# Binding an acidic face of acyl carrier protein

How does a small protein grip a surface crowded with carboxylates? This site on acyl carrier protein mixes aspartates and glutamates, which are costly to strip of water, with a few exposed nonpolar side chains. The binder facing it is a helical miniprotein of 69 residues. All structures and outcomes here are computed, not measured.

Target sequence: MQDNEIFEKVQDIVAEQLGIEKTIVTREANFSSDLGADSLDTVELVMAIEEKFAIEIPDEDAEKITNLSEVVDFIKSKLNTISV

Starting binder sequence: SRRRRLRLRRRIRHLLRRRRHNKRRYKRAVASGPGEAAELQRIVDELDPEIFPLLPELREVEAAEAAAQ

Predicted starting complex, target first:
Amino acid sequence: MQDNEIFEKVQDIVAEQLGIEKTIVTREANFSSDLGADSLDTVELVMAIEEKFAIEIPDEDAEKITNLSEVVDFIKSKLNTISV
Amino acid sequence: SRRRRLRLRRRIRHLLRRRRHNKRRYKRAVASGPGEAAELQRIVDELDPEIFPLLPELREVEAAEAAAQ
Repeated sequence: MQDNEIFEKVQDIVAEQLGIEKTIVTREANFSSDLGADSLDTVELVMAIEEKFAIEIPDEDAEKITNLSEVVDFIKSKLNTISV
Repeated sequence: SRRRRLRLRRRIRHLLRRRRHNKRRYKRAVASGPGEAAELQRIVDELDPEIFPLLPELREVEAAEAAAQ
């Protein structure tokens, strides 16, 4: 799955769950400070991403993820491992 | 176990989906006035106590599965 495809799917999830416009969901957008996600919004986003991409995101990795670019990079890493 | 993990995830997703749905309804109401912020807090107060205890339980099950690999 290509980087742009992953980003678009994550962007859709974030915009839908936070009720915000996709135009402000950029690769650099911080989930909490820029997009207004509280701690449970973040949990919901992580779980939705795990389901969408059929991957597991441990809490320790989820804690490191603060923006969409970091989420996309993590997903790419997991999908490359799974596809082997 | 994997079956317990899937049940916990399903429960948590269900509660989070309900929470999000109510927050959307509330956000539409808040656009009309500042007095609606208390209602969002009530929705969170009803659902968050159901959700927060499940999170450490899911983390324990996930850690046990990772250790078993």

Each mutant is compared with its parent, the best design so far. Mutations are always in the binder.

## 1. Positions 5 and 16

Q: What do R to N at position 5 and L to N at position 16 do to binding?

A: They greatly impair predicted binding, so the parent stays. Binder R5 forms a salt bridge with target E56, while L16 rests against target L40, V43 and E44. Asparagine offers neither the charge nor the nonpolar surface, and the mutant cannot be placed reliably. Either loss could be responsible.

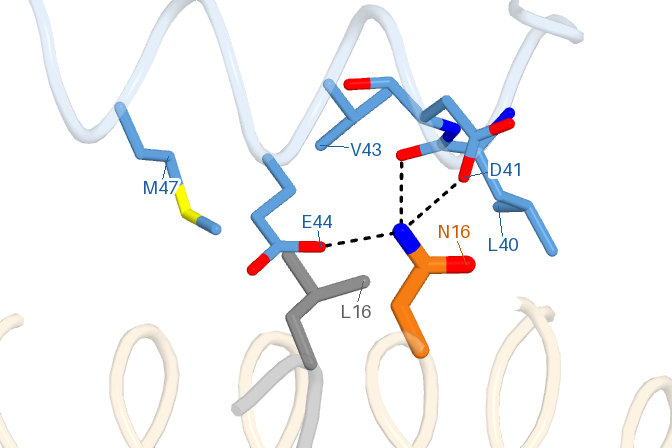
L to N at position 16 beside target L40, V43 and E44, with the old side chain gray, the new one orange and the target blue. Here and below, any dashes link polar atoms that lie close in one sampled model; the text follows the consensus of the predictions, so the two can differ.

## 2. Positions 5 and 9

Q: Where does the mutant with R to A at position 5 and R to L at position 9 land relative to the parent?

A: Below it in predicted binding, and it is dropped. Binder R9 pairs with target E50, lies against M47 and hydrogen-bonds to that methionine's backbone. Leucine could keep only the nonpolar contact, and alanine cannot replace the R5 bridge to target E56. No dependable binding mode emerges.

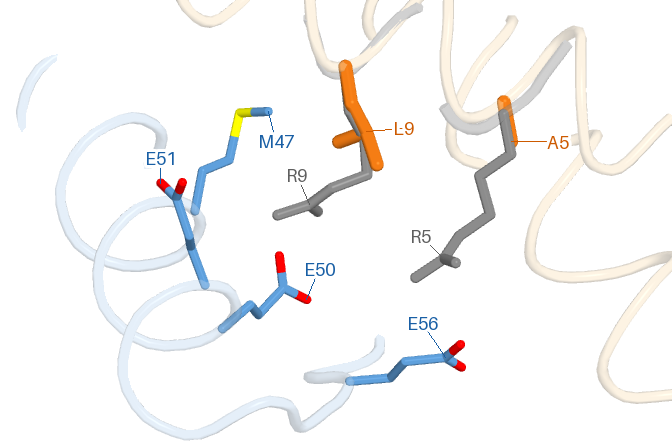
R to A at position 5 and R to L at position 9, overlaid on the parent's pose near target M47, E50 and E56.

## 3. Positions 24 and 40

Q: True or false: R to F at position 24 with L to A at position 40 strengthens binding.

A: True, predicted binding improves, and this becomes the parent. Binder R24 engages the charge and backbone of target E16, whereas F24 lies against target L18 and G19, where a ring may cover the surface better. Binder position 40 makes no lasting contact before or after. An unfavorable approach of binder E62 to target E50 also disappears. The two mutations' shares cannot be separated.

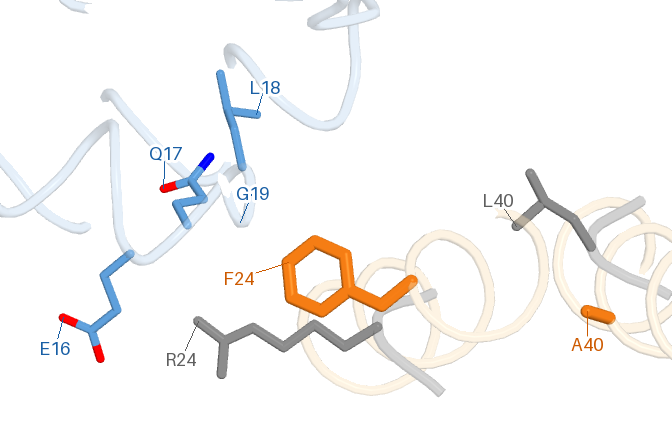
R to F at position 24 and L to A at position 40, with target E16 through G19.

## 4. Positions 9 and 13

Q: With R to W at position 9 and R to F at position 13, is binding tightened or loosened?

A: Much loosened, by the prediction, so the parent stands. Both binder arginines touch target M47, with R9 bridging to target E50 and E51, and R13 to E51. Bulky neutral rings probably leave those acids without partners, and the mutant finds no convincing fit.

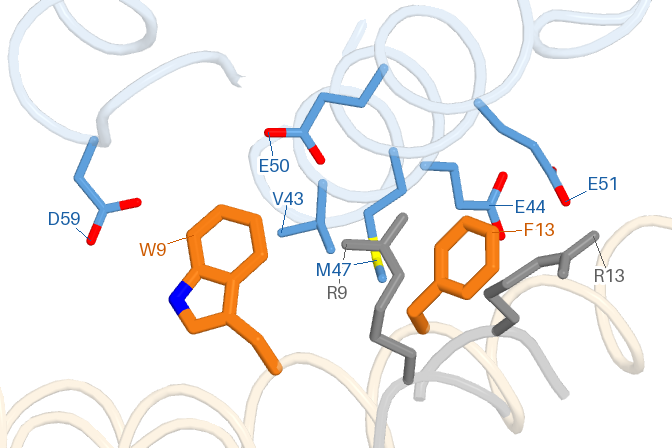
R to W at position 9 and R to F at position 13 near target M47, E50 and E51.

## 5. Positions 33 and 52

Q: Explain what G to D at position 33 and F to R at position 52 do to binding.

A: They enhance predicted binding, and both are carried forward. Binder R52 keeps the phenylalanine's contact with target L40 and adds a hydrogen bond to target S39, as suits a long chain with a polar tip. Position 33, in the binder's loop, has no stable target contact either way, though it may contribute indirectly.

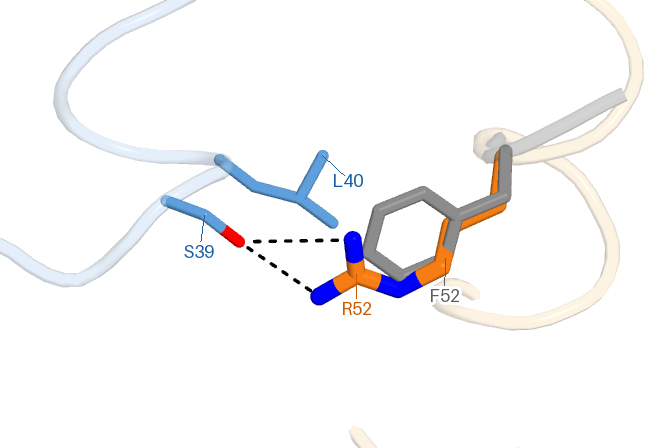
F to R at position 52 beside target S39 and L40.

## 6. Positions 24 and 52

Q: Where do F to M at position 24 and R to Y at position 52 place the mutant?

A: Below the parent in the prediction, so neither is kept. Binder Y52 preserves the contacts with target S39 and L40. The parent's F24 spans target Q17, L18 and G19, but M24 reaches only G19. That reduced coverage is a plausible cause.

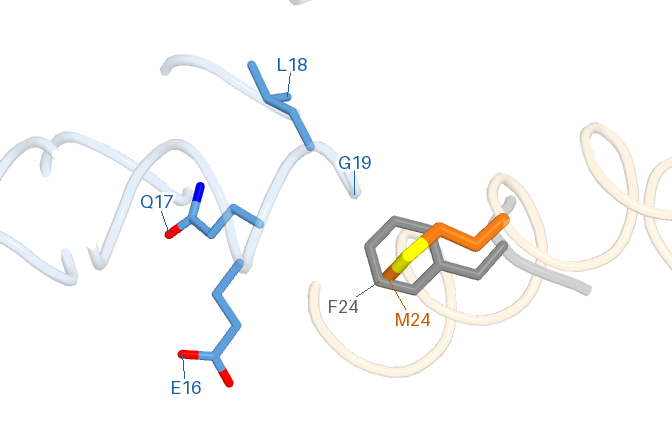
F to M at position 24 beside target Q17, L18 and G19.

## 7. Positions 52 and 68

Q: True or false: R to F at position 52 with A to E at position 68 strengthens binding.

A: False; predicted binding gets weaker, and the parent remains. Binder F52 still touches target L40 but cannot hydrogen-bond to S39, and binder D48 loses its contact with target L40. Neither residue at position 68 engages the target consistently, which points toward position 52 without isolating it.

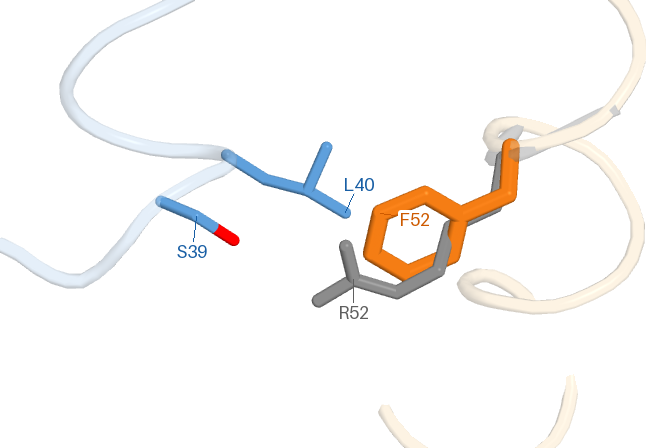
R to F at position 52 beside target S39 and L40.

## 8. Position 62

Q: With E to I at position 62, is binding tightened or loosened?

A: Tightened, as modelled, and this is the new parent. Neither side chain holds a target contact, so contacts do not explain the gain. Removing a negative charge may ease long-range repulsion from the acidic target.

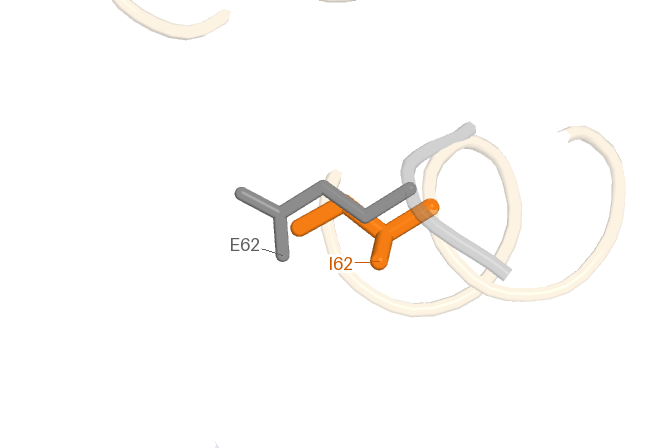
E to I at position 62, with no target residue near enough to draw.

## 9. Position 16

Q: What does L to P at position 16 do to binding?

A: It severely impairs predicted binding and is discarded. Binder L16 sits against target L40 and E44, whereas the mutant has no trustworthy placement. Proline removes leucine's reach and probably also distorts the binder's first helix.

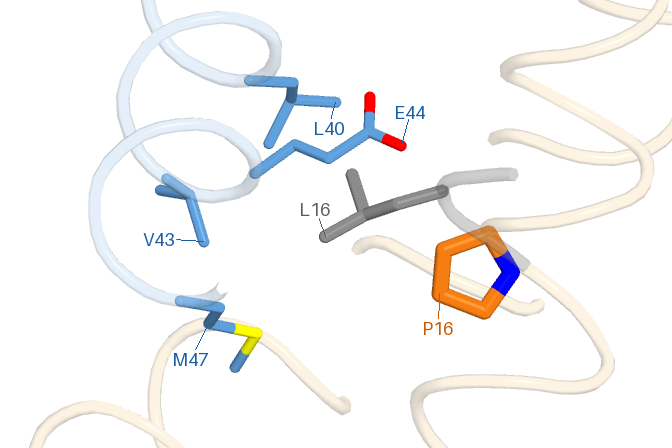
L to P at position 16, overlaid on the parent's pose near target L40, V43 and E44.

## 10. Position 24

Q: Where does F to G at position 24 land relative to the parent?

A: Below it in computed binding, so F24 stays. Glycine maintains none of the ring's contacts with target Q17, L18 and G19. This single mutation suggests that covering the patch matters, although glycine may also loosen the helix.

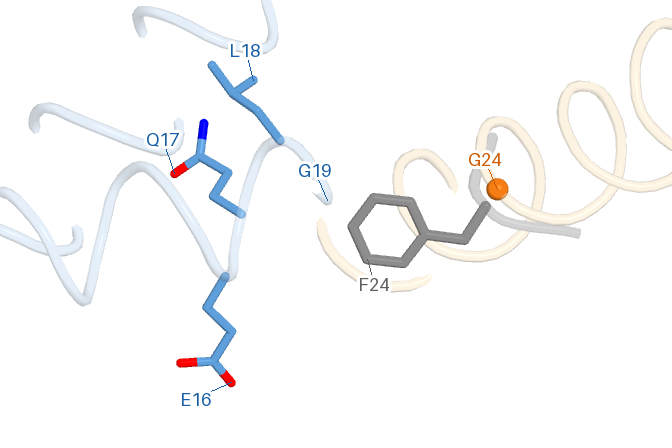
F to G at position 24 beside target Q17, L18 and G19.

## 11. Positions 20 and 52

Q: True or false: R to E at position 20 with R to M at position 52 strengthens binding.

A: False; predicted binding is far weaker, and the parent is retained. Binder R20 lies along target Q17 and pairs with target E44, which glutamate would likely repel. Methionine is also a poor substitute for R52 in bonding to target S39. The mutant's position on the target is uncertain.

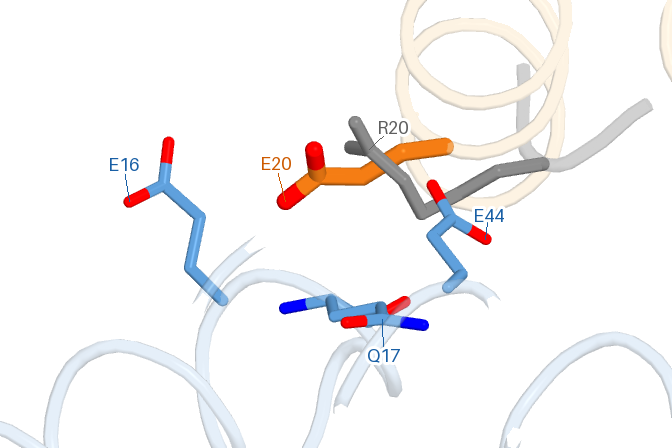
R to E at position 20 near target Q17 and E44.

## 12. Positions 24 and 52

Q: Do F to R at position 24 and R to Y at position 52 tighten or loosen binding?

A: They are predicted to loosen it, and neither is kept. Binder R24 hydrogen-bonds to the backbone of target E16 and Q17 but gives up the ring's packing. Y52 keeps its contacts with target S39 and L40, while binder D48 loses touch with L40. Extra positive charge apparently does not help everywhere.

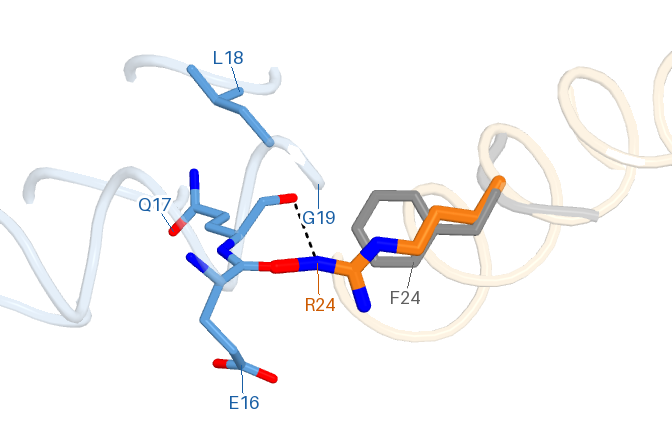
F to R at position 24 beside target E16 through G19.

## 13. Positions 13 and 51

Q: Explain the effect of R to M at position 13 and I to L at position 51.

A: They impair predicted binding, so the parent stays. Nonpolar contacts survive, with binder M13 against target M47 and binder L51 against target L40. However, target E51 loses its salt bridges to both binder positions 13 and 9, which may explain the decline.

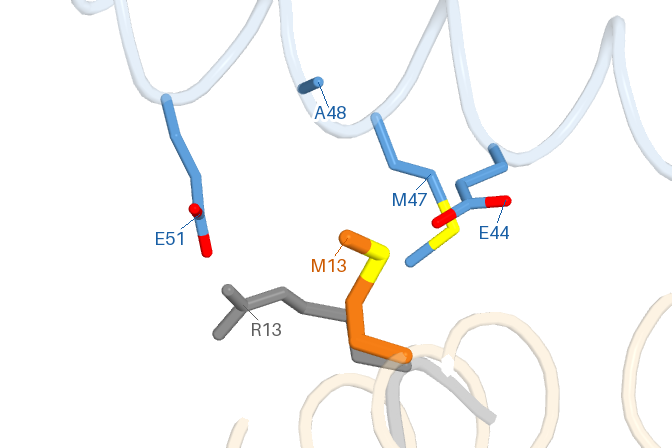
R to M at position 13 near target M47 and E51.

## 14. Positions 16 and 58

Q: Where does the mutant with L to A at position 16 and L to Q at position 58 land?

A: Far below the parent in predicted binding, and it is set aside. Binder L16 rests on target L40 and E44, but A16 only grazes V43, E44 and M47. Position 58 trades a glancing contact with target M47 for a hydrogen bond to target D59.

The binder shifts, and its R5, R9 and R13 gain bridges to target E60, D59 and E50, respectively, while R9 lets go of target M47 and E51. New salt bridges seemingly cannot make up for the original fit.

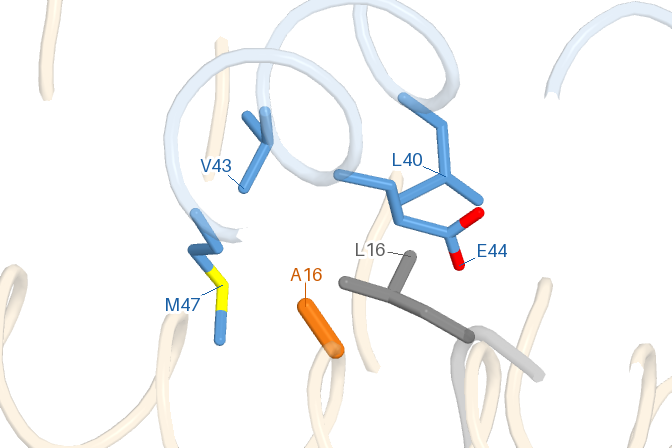
L to A at position 16 near target L40, V43, E44 and M47.

## 15. Positions 24 and 52

Q: True or false: F to H at position 24 with R to Y at position 52 strengthens binding.

A: False; predicted binding is essentially unchanged, and the parent is kept. Binder H24 still covers target L18 and G19 and adds hydrogen bonds to the backbone of Q17 and G19. Y52 retains the contacts with target S39 and L40. Mutants 6 and 12 also carry Y52, so their declines probably reflect losing the ring at position 24.

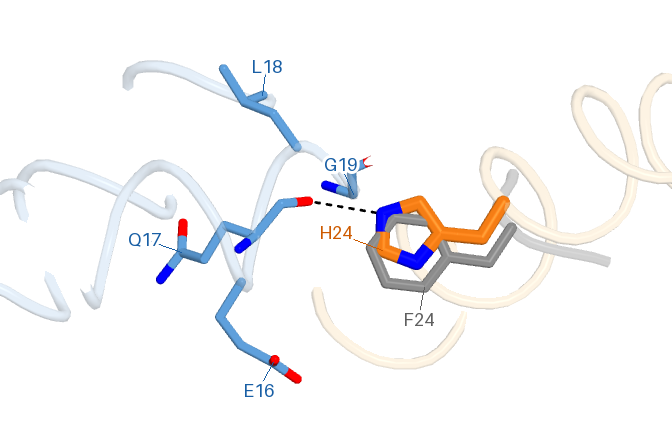
F to H at position 24 beside target Q17, L18 and G19.

## 16. Positions 17 and 20

Q: With R to E at position 17 and R to Y at position 20, is binding tightened or loosened?

A: Greatly loosened, as computed, so the parent remains. Tyrosine cannot reproduce binder R20's salt bridge to target E44. Binder R17 only brushes E44, but glutamate there could add repulsion. No reliable complex is available to separate these effects.

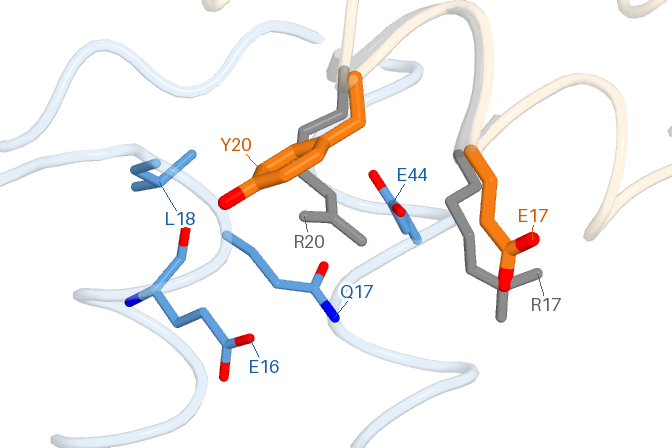
R to E at position 17 and R to Y at position 20, overlaid on the parent's pose near target Q17 and E44.

## What the target wants

The best design is mutant 8, predicted to bind far better than the start, with a confidently modelled interface. It carries R to F at position 24, G to D at 33, L to A at 40, F to R at 52 and E to I at 62.

Final binder sequence: SRRRRLRLRRRIRHLLRRRRHNKFRYKRAVASDPGEAAEAQRIVDELDPEIRPLLPELREVIAAEAAAQ

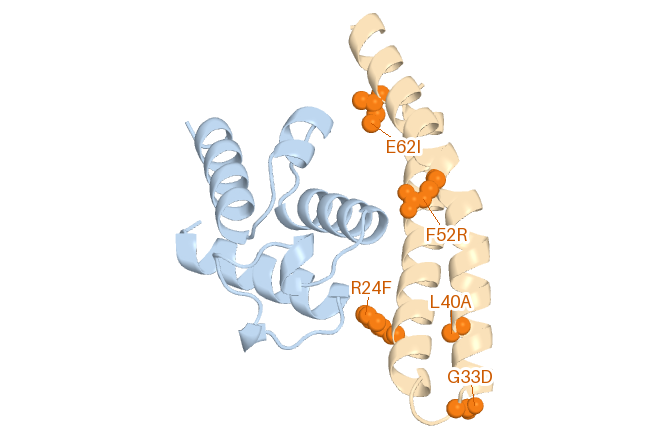
The final complex, with the target pale blue, the binder pale orange and side chains that differ from the start as orange spheres.

The predictions favor long, positive side chains along the binder's first helix: R5 for target E56, R9 for E50 and E51, R13 for E51, R19 and K23 for D38 and D41, and R20 for E44. From the second helix, binder R59 pairs with target D59.

Among these charges, they favor nonpolar bulk, with binder L16 and I51 against target L40, I12 against target M47, and L55 against target V43. Binder position 24 does best with a ring, phenylalanine or histidine, over target L18 and G19. Position 52 appears to suit arginine or tyrosine, each touching target L40 while bonding to S39, and position 62 prefers isoleucine to glutamate.

The predictions disfavor neutral or acidic replacements for the bridging arginines at binder positions 5, 9, 13 and 20, as well as proline or a small or polar residue at 16, although most of that evidence comes from paired mutations.